# Reading the interface of a minibinder for ribosomal protein bL9

The starting design is a 77-residue helical minibinder that lays its second and third helices across strands and loops of its target, large ribosomal subunit protein bL9 from Planctomycetota. Every structure and binding outcome here comes from prediction, and nothing has been measured.

Target sequence: MKVLELLLVQDVPKLGRKGEIVKVKNGYGRNFLLPNKMASTVTKESLRQLEVEKKRQLQLELAKKEELKKMAKVLEVSTCNIEIKANEEGKLFGSISYATISEVFQKMGFDVKAEDIELEDASRYPIKELGIFPIQIRLHPEITAKGKVWVVPETES

Starting binder: SEEEVFQMFLSMFEDILEQAQKIEDPELIQGANLGIDVLQRFHKKGRSVKRNAKVFMKLYRQAKAMLEERIAELAAQ

A model of the two together, with the target as the first chain:
Amino acid sequence: MKVLELLLVQDVPKLGRKGEIVKVKNGYGRNFLLPNKMASTVTKESLRQLEVEKKRQLQLELAKKEELKKMAKVLEVSTCNIEIKANEEGKLFGSISYATISEVFQKMGFDVKAEDIELEDASRYPIKELGIFPIQIRLHPEITAKGKVWVVPETES
Amino acid sequence: SEEEVFQMFLSMFEDILEQAQKIEDPELIQGANLGIDVLQRFHKKGRSVKRNAKVFMKLYRQAKAMLEERIAELAAQ
């Protein structure tokens, strides 16, 4: 039985992922994978290009992680300040959500999404009182920034 | 008196600011300045700090706790 070694140029379900070298029956490779541009022939040049692309991808990933680590350090020394109406006991008339906190960080120049923010003490969410609230911001599966939200009384009345 | 209560809280937050500056903690410096700014704006606009004393005391106690925690962390290094 003849087999054909092909380099996948896209993910192929149940066969492999982009960049993998697979052994397939000759007809499947020649009549399906190659014509549909799902694979290419394995050559010294295609293997060399695969190695170059893998090294480039690794360099991009390392650079992104380094950028996110720097962002985390800046976030940890920054304050998220929210001025809001409250009664004399410090209770808010409404509440503060992660969406509101995200909007403040975005105004400060940080691309922080609401889904990536979590109060360290989940029982204090939603925020219904003035105070200082420790949060965690997930920037990457391996990188989490610790910050604080300062909820202070609004001065405009 | 309203002026006495305002000056009391102002002094309290200024003490936090001074200590935050000595340990060079930028978050606490920003937080203390925020507290001072809010106090001064309340006073300038005629809003009673005395009637809101519970709010300012709560913010002070939380900021003070942060300062003490940071000082303890530095001493453990």
């Amino acid at each position: 039985m003849k087999v054909l070694e092909l380099l996948l140029v896209q993910d192929v379900p149940k066969l492999g992922r982009k960049g993998e070298i697979v052994k397939v029956k000759n007809g499947y490779g020649r009549n399906f994978l190659l014509p549909n541009k799902m694979a290419s022939t394995v050559t010294k040049e295609s293997l060399r290009q695969l190695e170059v692309e893998k090294k480039r991808q690794l360099q991009l990933e390392l650079a992104k992680k380094e950028e996110l680590k720097k962002m985390a350090k800046v976030l940890e020394v920054s304050t998220c300040n929210i001025e809001i109406k409250a009664n004399e006991e410090g209770k808010l008339f409404g509440s503060i959500s992660y969406a509101t906190i995200s909007e403040v960080f975005q105004k400060m120049g940080f691309d922080v999404k609401a889904e990536d923010i979590e109060l360290e003490d989940a029982s204090r969410y939603p925020i219904k009182e003035l105070g200082i609230f420790p949060i965690q911001i997930r920037l990457h599966p391996e990188i989490t920034a610790k910050g604080k939200v300062w909820v202070v009384p609004e001065t405009e009345s | 008196s309203e002026e006495e209560v305002f000056q009391m809280f102002l002094s309290m937050f200024e003490d936090i600011l001074e200590q935050a500056q000595k340990i060079e903690d930028p978050e606490l410096i920003q937080g203390a300045n925020l507290g001072i700014d809010v106090l001064q704006r309340f006073h300038k606009k005629g809003r009673s700090v005395k009637r809101n004393a519970k709010v300012f005391m709560k913010l002070y106690r939380q900021a003070k706790a942060m300062l003490e925690e940071r000082i303890a962390e530095l001493a453990a290094q």

The binder's helix 2 runs from the target's Val77 past Asn81 and Glu83 to the stretch from Val152 to Glu156. Helix 3 reaches the target's Glu89, Glu129 to Ile132, and Trp150. Each round edits the running best, initially this design, and is judged against it.

## Round 1

What follows from isoleucine in place of Val38 and glutamine in place of Lys54? The binder's Val38 rests on the target's Val152 and Pro153, while Lys54 forms a salt bridge with target Glu89.

The pair is predicted to be tolerated, with no real change, and is not carried forward. Ile38 adds contact with target Glu83 and Thr155, while Gln54 only grazes Glu88 and Glu89. The edits may offset each other, or both may matter little.

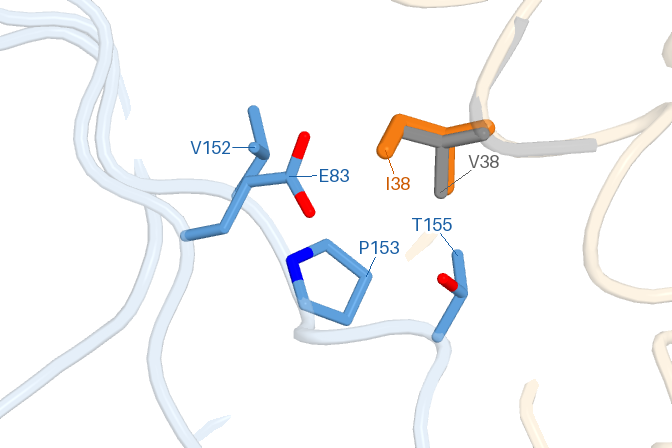
Isoleucine (orange) in place of Val38 (gray), with the target's Glu83, Val152, Pro153 and Thr155 in blue. These views use one predicted model apiece and draw its polar contacts as dashes; the text counts only contacts that most of the models share.

## Round 2

The binder's Lys58, in helix 3, makes a salt bridge to target Glu129 and a hydrogen bond to the backbone of Leu130. How does asparagine in place of Lys58 fare?

Predicted affinity increases, and this becomes the running best. Asn58 has no lasting contact with the target, so contacts do not explain the gain. Perhaps immobilizing and desolvating the lysine costs more than its bonds return.

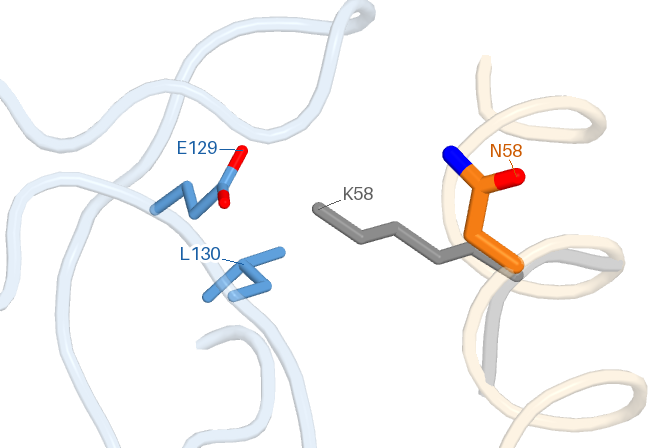
Asparagine in place of Lys58, with target Glu129 and Leu130.

## Round 3

What about alanine in place of Pro26, together with methionine in place of Arg47? The binder's Pro26, in helix 2, sits against target Val77, and its loop residue Arg47 hydrogen-bonds to the backbone of target Glu154.

The combination is expected to enhance affinity, and both edits join the running best. Ala26 just brushes Val77, Met47 lies on target Thr155, and the binder's Lys45 gains packing and a backbone hydrogen bond at target Glu156. A more regular helix or a better-seated loop could be responsible, and this round cannot separate them.

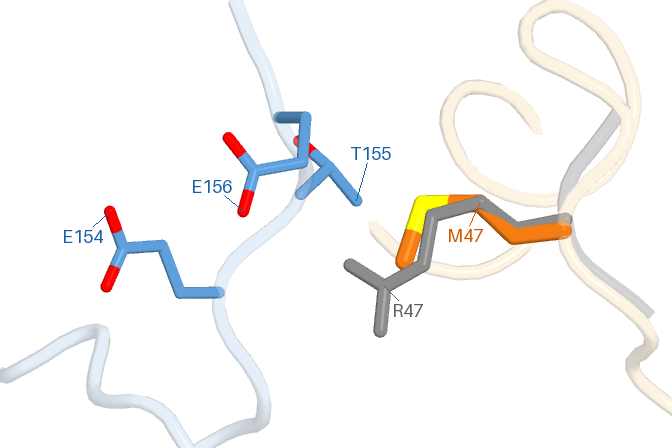
Methionine in place of Arg47, with target Glu154, Thr155 and Glu156.

## Round 4

In helix 2, the binder's Arg41 forms a salt bridge with target Glu83 and both packs against and hydrogen-bonds to Thr155. What does phenylalanine in place of Arg41 do?

Predicted affinity decreases sharply, and the edit is dropped. The binder can no longer be placed reliably on the target. A nonpolar ring supplies neither charge nor hydrogen bonds, which probably suits this polar site poorly.

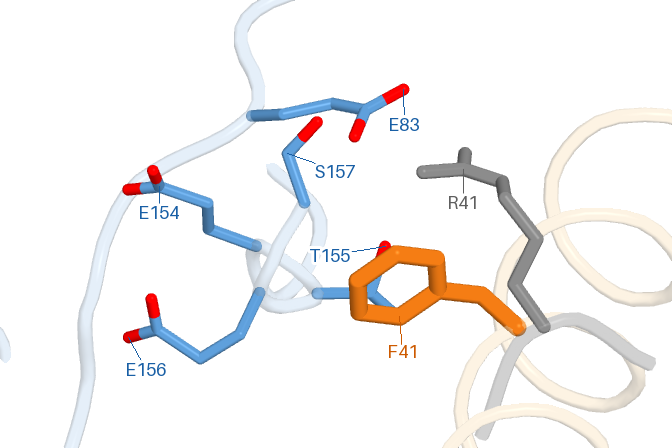
Phenylalanine in place of Arg41, with the variant laid onto the earlier design's pose beside target Glu83 and Glu154 to Ser157.

## Round 5

How does the binder respond to leucine in place of Gly31 and tryptophan in place of Val55? Gly31, in helix 2, lightly touches target Trp150, and Val55, in helix 3, nestles against target Leu130 and Pro153.

These edits are predicted to be severely damaging, and neither is kept. No dependable binding arrangement emerges. Both add considerable bulk, so crowding is plausible, though either or both could cause it.

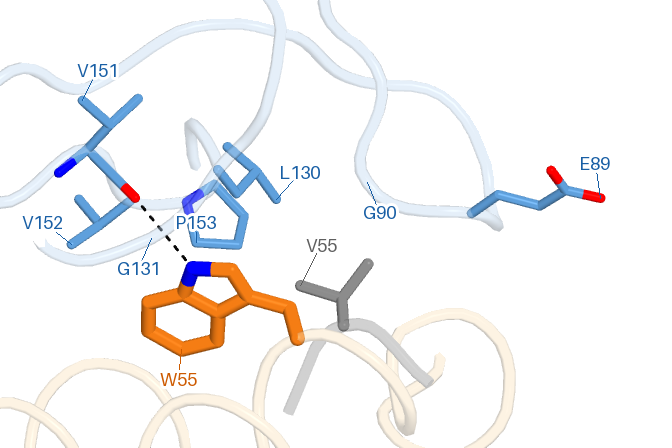
Tryptophan in place of Val55, among target Glu89, Gly90, Leu130, Gly131 and Val151 to Pro153.

## Round 6

The binder's Phe42, in helix 2, covers target Pro153 and Thr155. What is the effect of tyrosine in place of Phe42?

It is expected to reduce affinity, so phenylalanine stays. Tyr42 touches the same residues, but the binder's Lys45 loses its hold on target Glu156. The added hydroxyl gains no hydrogen bond to the target and may disturb the nearby packing.

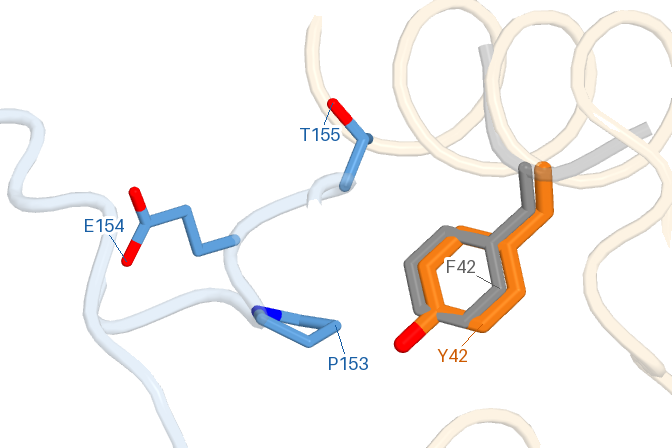
Tyrosine in place of Phe42, with target Pro153, Glu154 and Thr155.

## Round 7

Midway along helix 2, the binder's Leu34 leans on target Asn81 and Val152. What happens with histidine in place of Leu34?

Predicted affinity decreases steeply, and the running best stands. His34 hydrogen-bonds to target Asn81 and Glu83 but leaves Val152. The binder's Val38 also loses Val152, and its Ala63 loses target Trp150. The new polar bonds apparently cannot repay the lost hydrophobic packing.

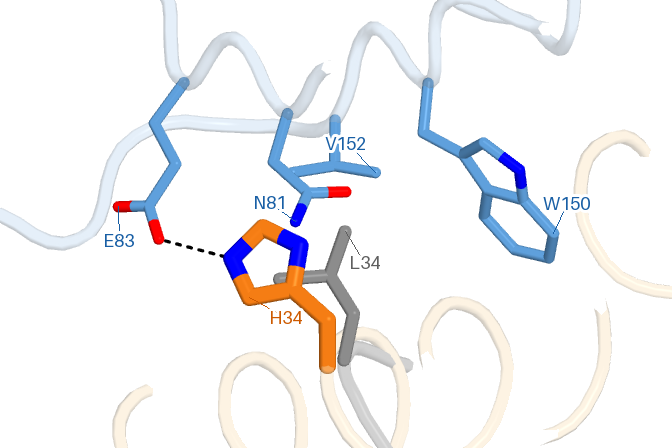
Histidine in place of Leu34, with target Asn81, Glu83, Trp150 and Val152.

## Round 8

How does phenylalanine in place of Met66 compare? This helix 3 residue of the binder lies against the target's Ile132, Lys148 and Trp150.

The edit is predicted to be advantageous and enters the running best. Phe66 keeps Ile132 and Lys148 and exchanges Trp150 for target Pro134. A rigid, flat ring probably fits the nonpolar surface of Ile132 and Pro134 better than a flexible chain does.

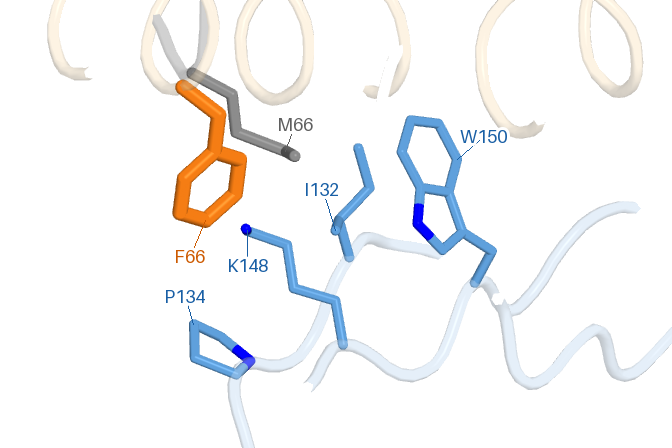
Phenylalanine in place of Met66, with target Ile132, Pro134, Lys148 and Trp150.

## Round 9

What comes of tyrosine in place of Glu27 and arginine in place of Lys45, at opposite ends of helix 2? The binder's Glu27 touches target Thr79 and holds Lys148 by a salt bridge and a backbone hydrogen bond. Lys45 packs against target Glu156 and bonds to its backbone.

A large decrease in affinity is predicted, and both edits are discarded. Tyr27 spreads over target Val77 to Thr79, Lys148 and Trp150, hydrogen-bonding to the last, while Arg45 shifts to Thr155. Losing the bonds to Lys148 and Glu156 may outweigh this broader contact, but neither edit is tested alone.

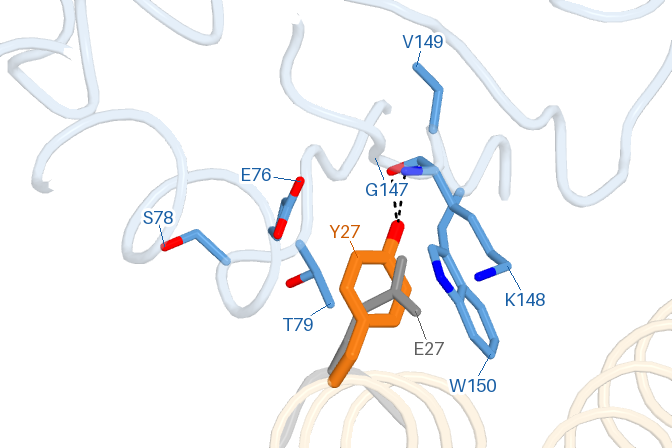
Tyrosine in place of Glu27, with target residues including Ser78, Thr79, Lys148 and Trp150.

## Round 10

The binder's Met47 now rests on target Thr155 and Glu156. What does arginine in place of Met47, restoring the original residue, do?

Predicted affinity is essentially unchanged, and methionine remains. Arg47 recovers its hydrogen bond to the backbone of target Glu154, and the binder's Lys45 gains a salt bridge to Glu156. Either residue seems to serve, hinting that Ala26 drove the gain in round 3, although position 66 has changed since.

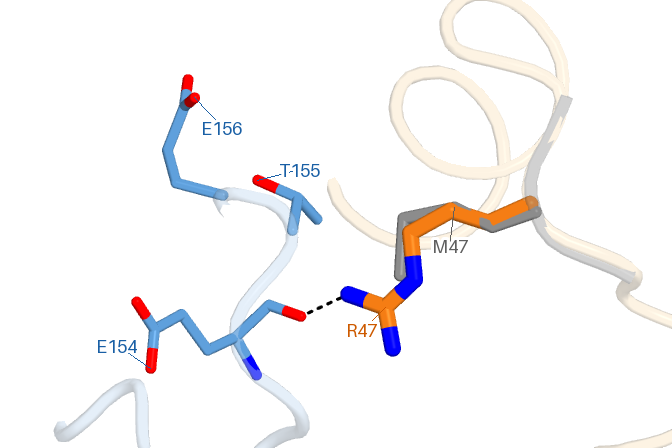
Arginine in place of Met47, with target Glu154, Thr155 and Glu156.

## Round 11

How does the design fare with methionine in place of Leu34, the binder residue lying on target Asn81 and Val152?

This is expected to reduce affinity and is set aside. Met34 keeps both contacts and adds target Trp150, so the contacts offer no clear explanation. Together with the histidine result, this suggests that the site prefers leucine's compact, branched, nonpolar shape.

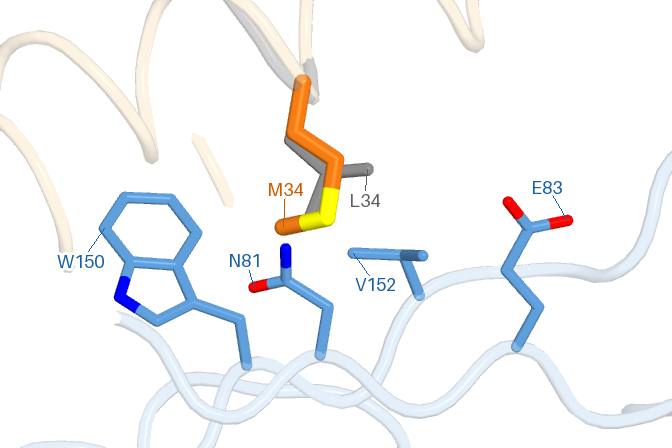
Methionine in place of Leu34, with target Asn81, Glu83, Trp150 and Val152.

## Round 12

What results from leucine in place of Phe42 and leucine in place of Arg51? The binder's Phe42 covers target Pro153 and Thr155, and its loop residue Arg51 packs against target Glu88 and forms a salt bridge with it.

Predicted affinity decreases, so the running best is retained. Leu42 touches Thr155 but misses Pro153, and Leu51 hardly reaches Glu88. The binder's Lys45 and Met47 also lose some packing. Either shorter side chain could account for the decline.

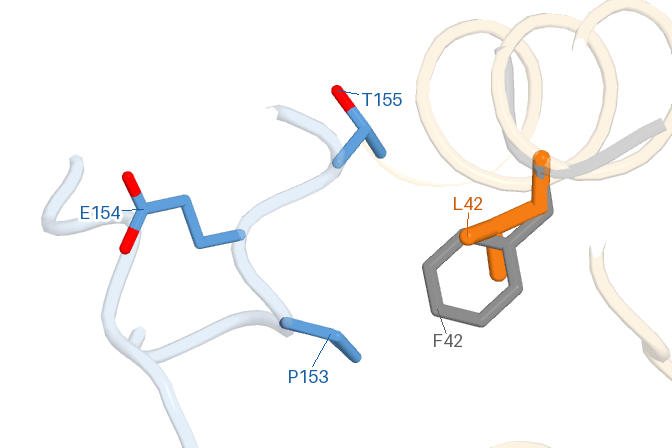
Leucine in place of Phe42, with target Pro153, Glu154 and Thr155.

## Round 13

The binder's Phe66 sits on target Ile132, Pro134 and Lys148. What changes with tryptophan in place of Phe66?

The edit is predicted to be damaging and is not adopted. Trp66 touches Lys148 and Trp150 but gives up Ile132 and Pro134. The larger ring system seems unable to settle where phenylalanine does.

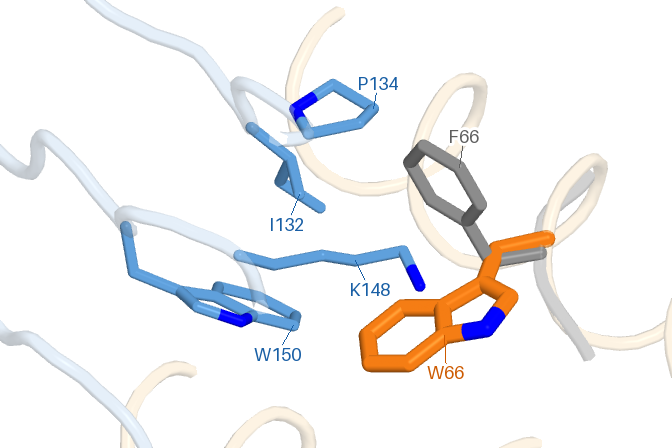
Tryptophan in place of Phe66, with target Ile132, Pro134, Lys148 and Trp150.

## Round 14

What is the effect of methionine in place of Phe56, a helix 3 residue of the binder that only skims target Pro153?

It is expected to reduce affinity greatly, and Phe56 stays. Met56 makes no persistent target contact, but so small a difference hardly explains the result. The ring may instead support the binder's own core and keep its helices aligned.

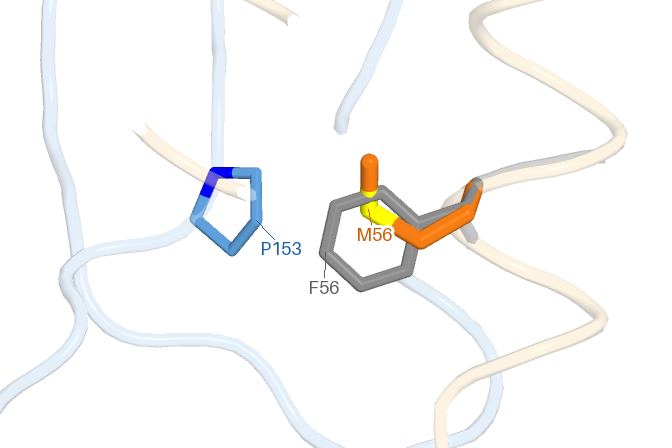
Methionine in place of Phe56, with target Pro153.

## Round 15

In helix 3, the binder's Leu59 packs against target Gly131. How does threonine in place of Leu59 turn out?

Predicted affinity decreases substantially, and the edit is rejected. Thr59 makes only glancing contact with target Ile132 and Trp150, and the binder's Ala63 and Glu27 lose their packing on target Trp150 and Thr79, respectively. Leucine probably fills the space left by the target's glycine, which a short, polar residue cannot do.

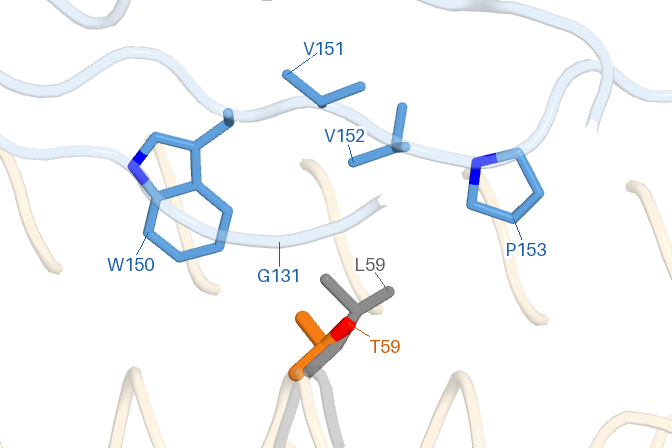
Threonine in place of Leu59, with target Gly131 and Trp150 to Pro153.

## Round 16

What follows from leucine in place of Arg41 and valine in place of Phe66? The binder's Arg41 bonds to target Glu83 and Thr155, while Phe66 lies on target Ile132, Pro134 and Lys148.

The pair is predicted to be highly damaging and is left behind. Leu41 retains only packing on Thr155, and Val66 only on Lys148. The binder's Glu27 also loses its backbone hydrogen bond to Lys148. Both edits remove interactions that earlier rounds suggest are useful, but their shares are unknown.

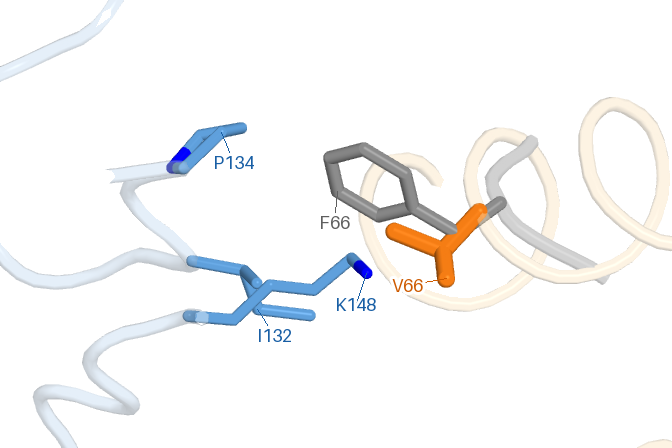
Valine in place of Phe66, with target Ile132, Pro134 and Lys148.

## Round 17

The binder's Arg51 meets target Glu88 through packing and a salt bridge. What does phenylalanine in place of Arg51 do?

It is predicted to be tolerated, with about the same affinity, and the running best keeps arginine. Phe51 still packs against Glu88, so the salt bridge appears dispensable. This points toward Leu42 as the problem in round 12, although Leu51 also gave up most of this packing.

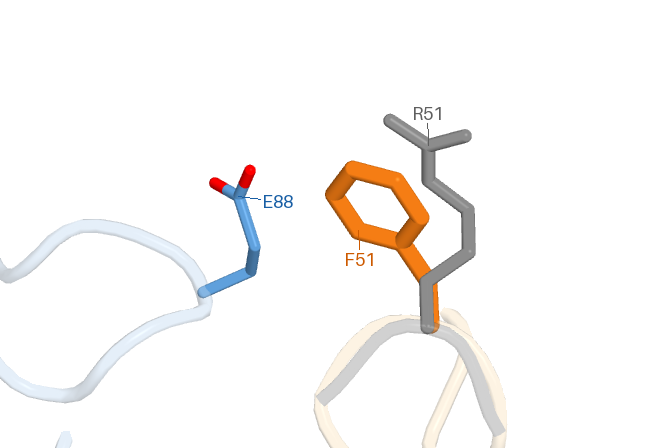
Phenylalanine in place of Arg51, with target Glu88.

## The best design

The overall best is the design from round 8, carrying Ala26, Met47, Asn58 and Phe66. Its predicted affinity is far higher than that of the starting design, and its interface is modelled with confidence.

Final binder: SEEEVFQMFLSMFEDILEQAQKIEDAELIQGANLGIDVLQRFHKKGMSVKRNAKVFMNLYRQAKAFLEERIAELAAQ

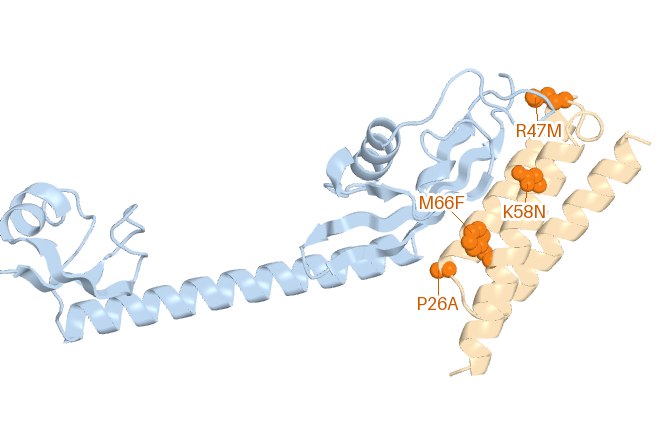
The whole final complex, with the target pale blue, the binder pale orange and side chains that differ from the start as orange spheres.

## What this target wants from a binder

The predictions favor closely fitted nonpolar side chains at the heart of the interface: the binder's Leu34 on target Val152, Phe42 on Pro153, Leu59 on Gly131, and Phe66 on Ile132 and Pro134. They also favor keeping the binder's Phe56, perhaps for internal support.

Among polar contacts, they most clearly favor the binder's Arg41, paired with target Glu83 and Thr155. Keeping binder residues Glu27, Lys45, Gly31 and Val55 also looks prudent, though these are changed only in pairs. Other polar bonds appear optional: binder position 47 accepts methionine or arginine, 51 accepts arginine or phenylalanine, and 58 is predicted to do better with asparagine than with a salt-bridging lysine.

The predictions weigh against polar groups at binder positions 34, 42 and 59, nonpolar replacements at 41, tryptophan at 66, and enlarging 31 and 55 together. On this modelled surface, how well a side chain fits seems to matter more than how many residues it touches.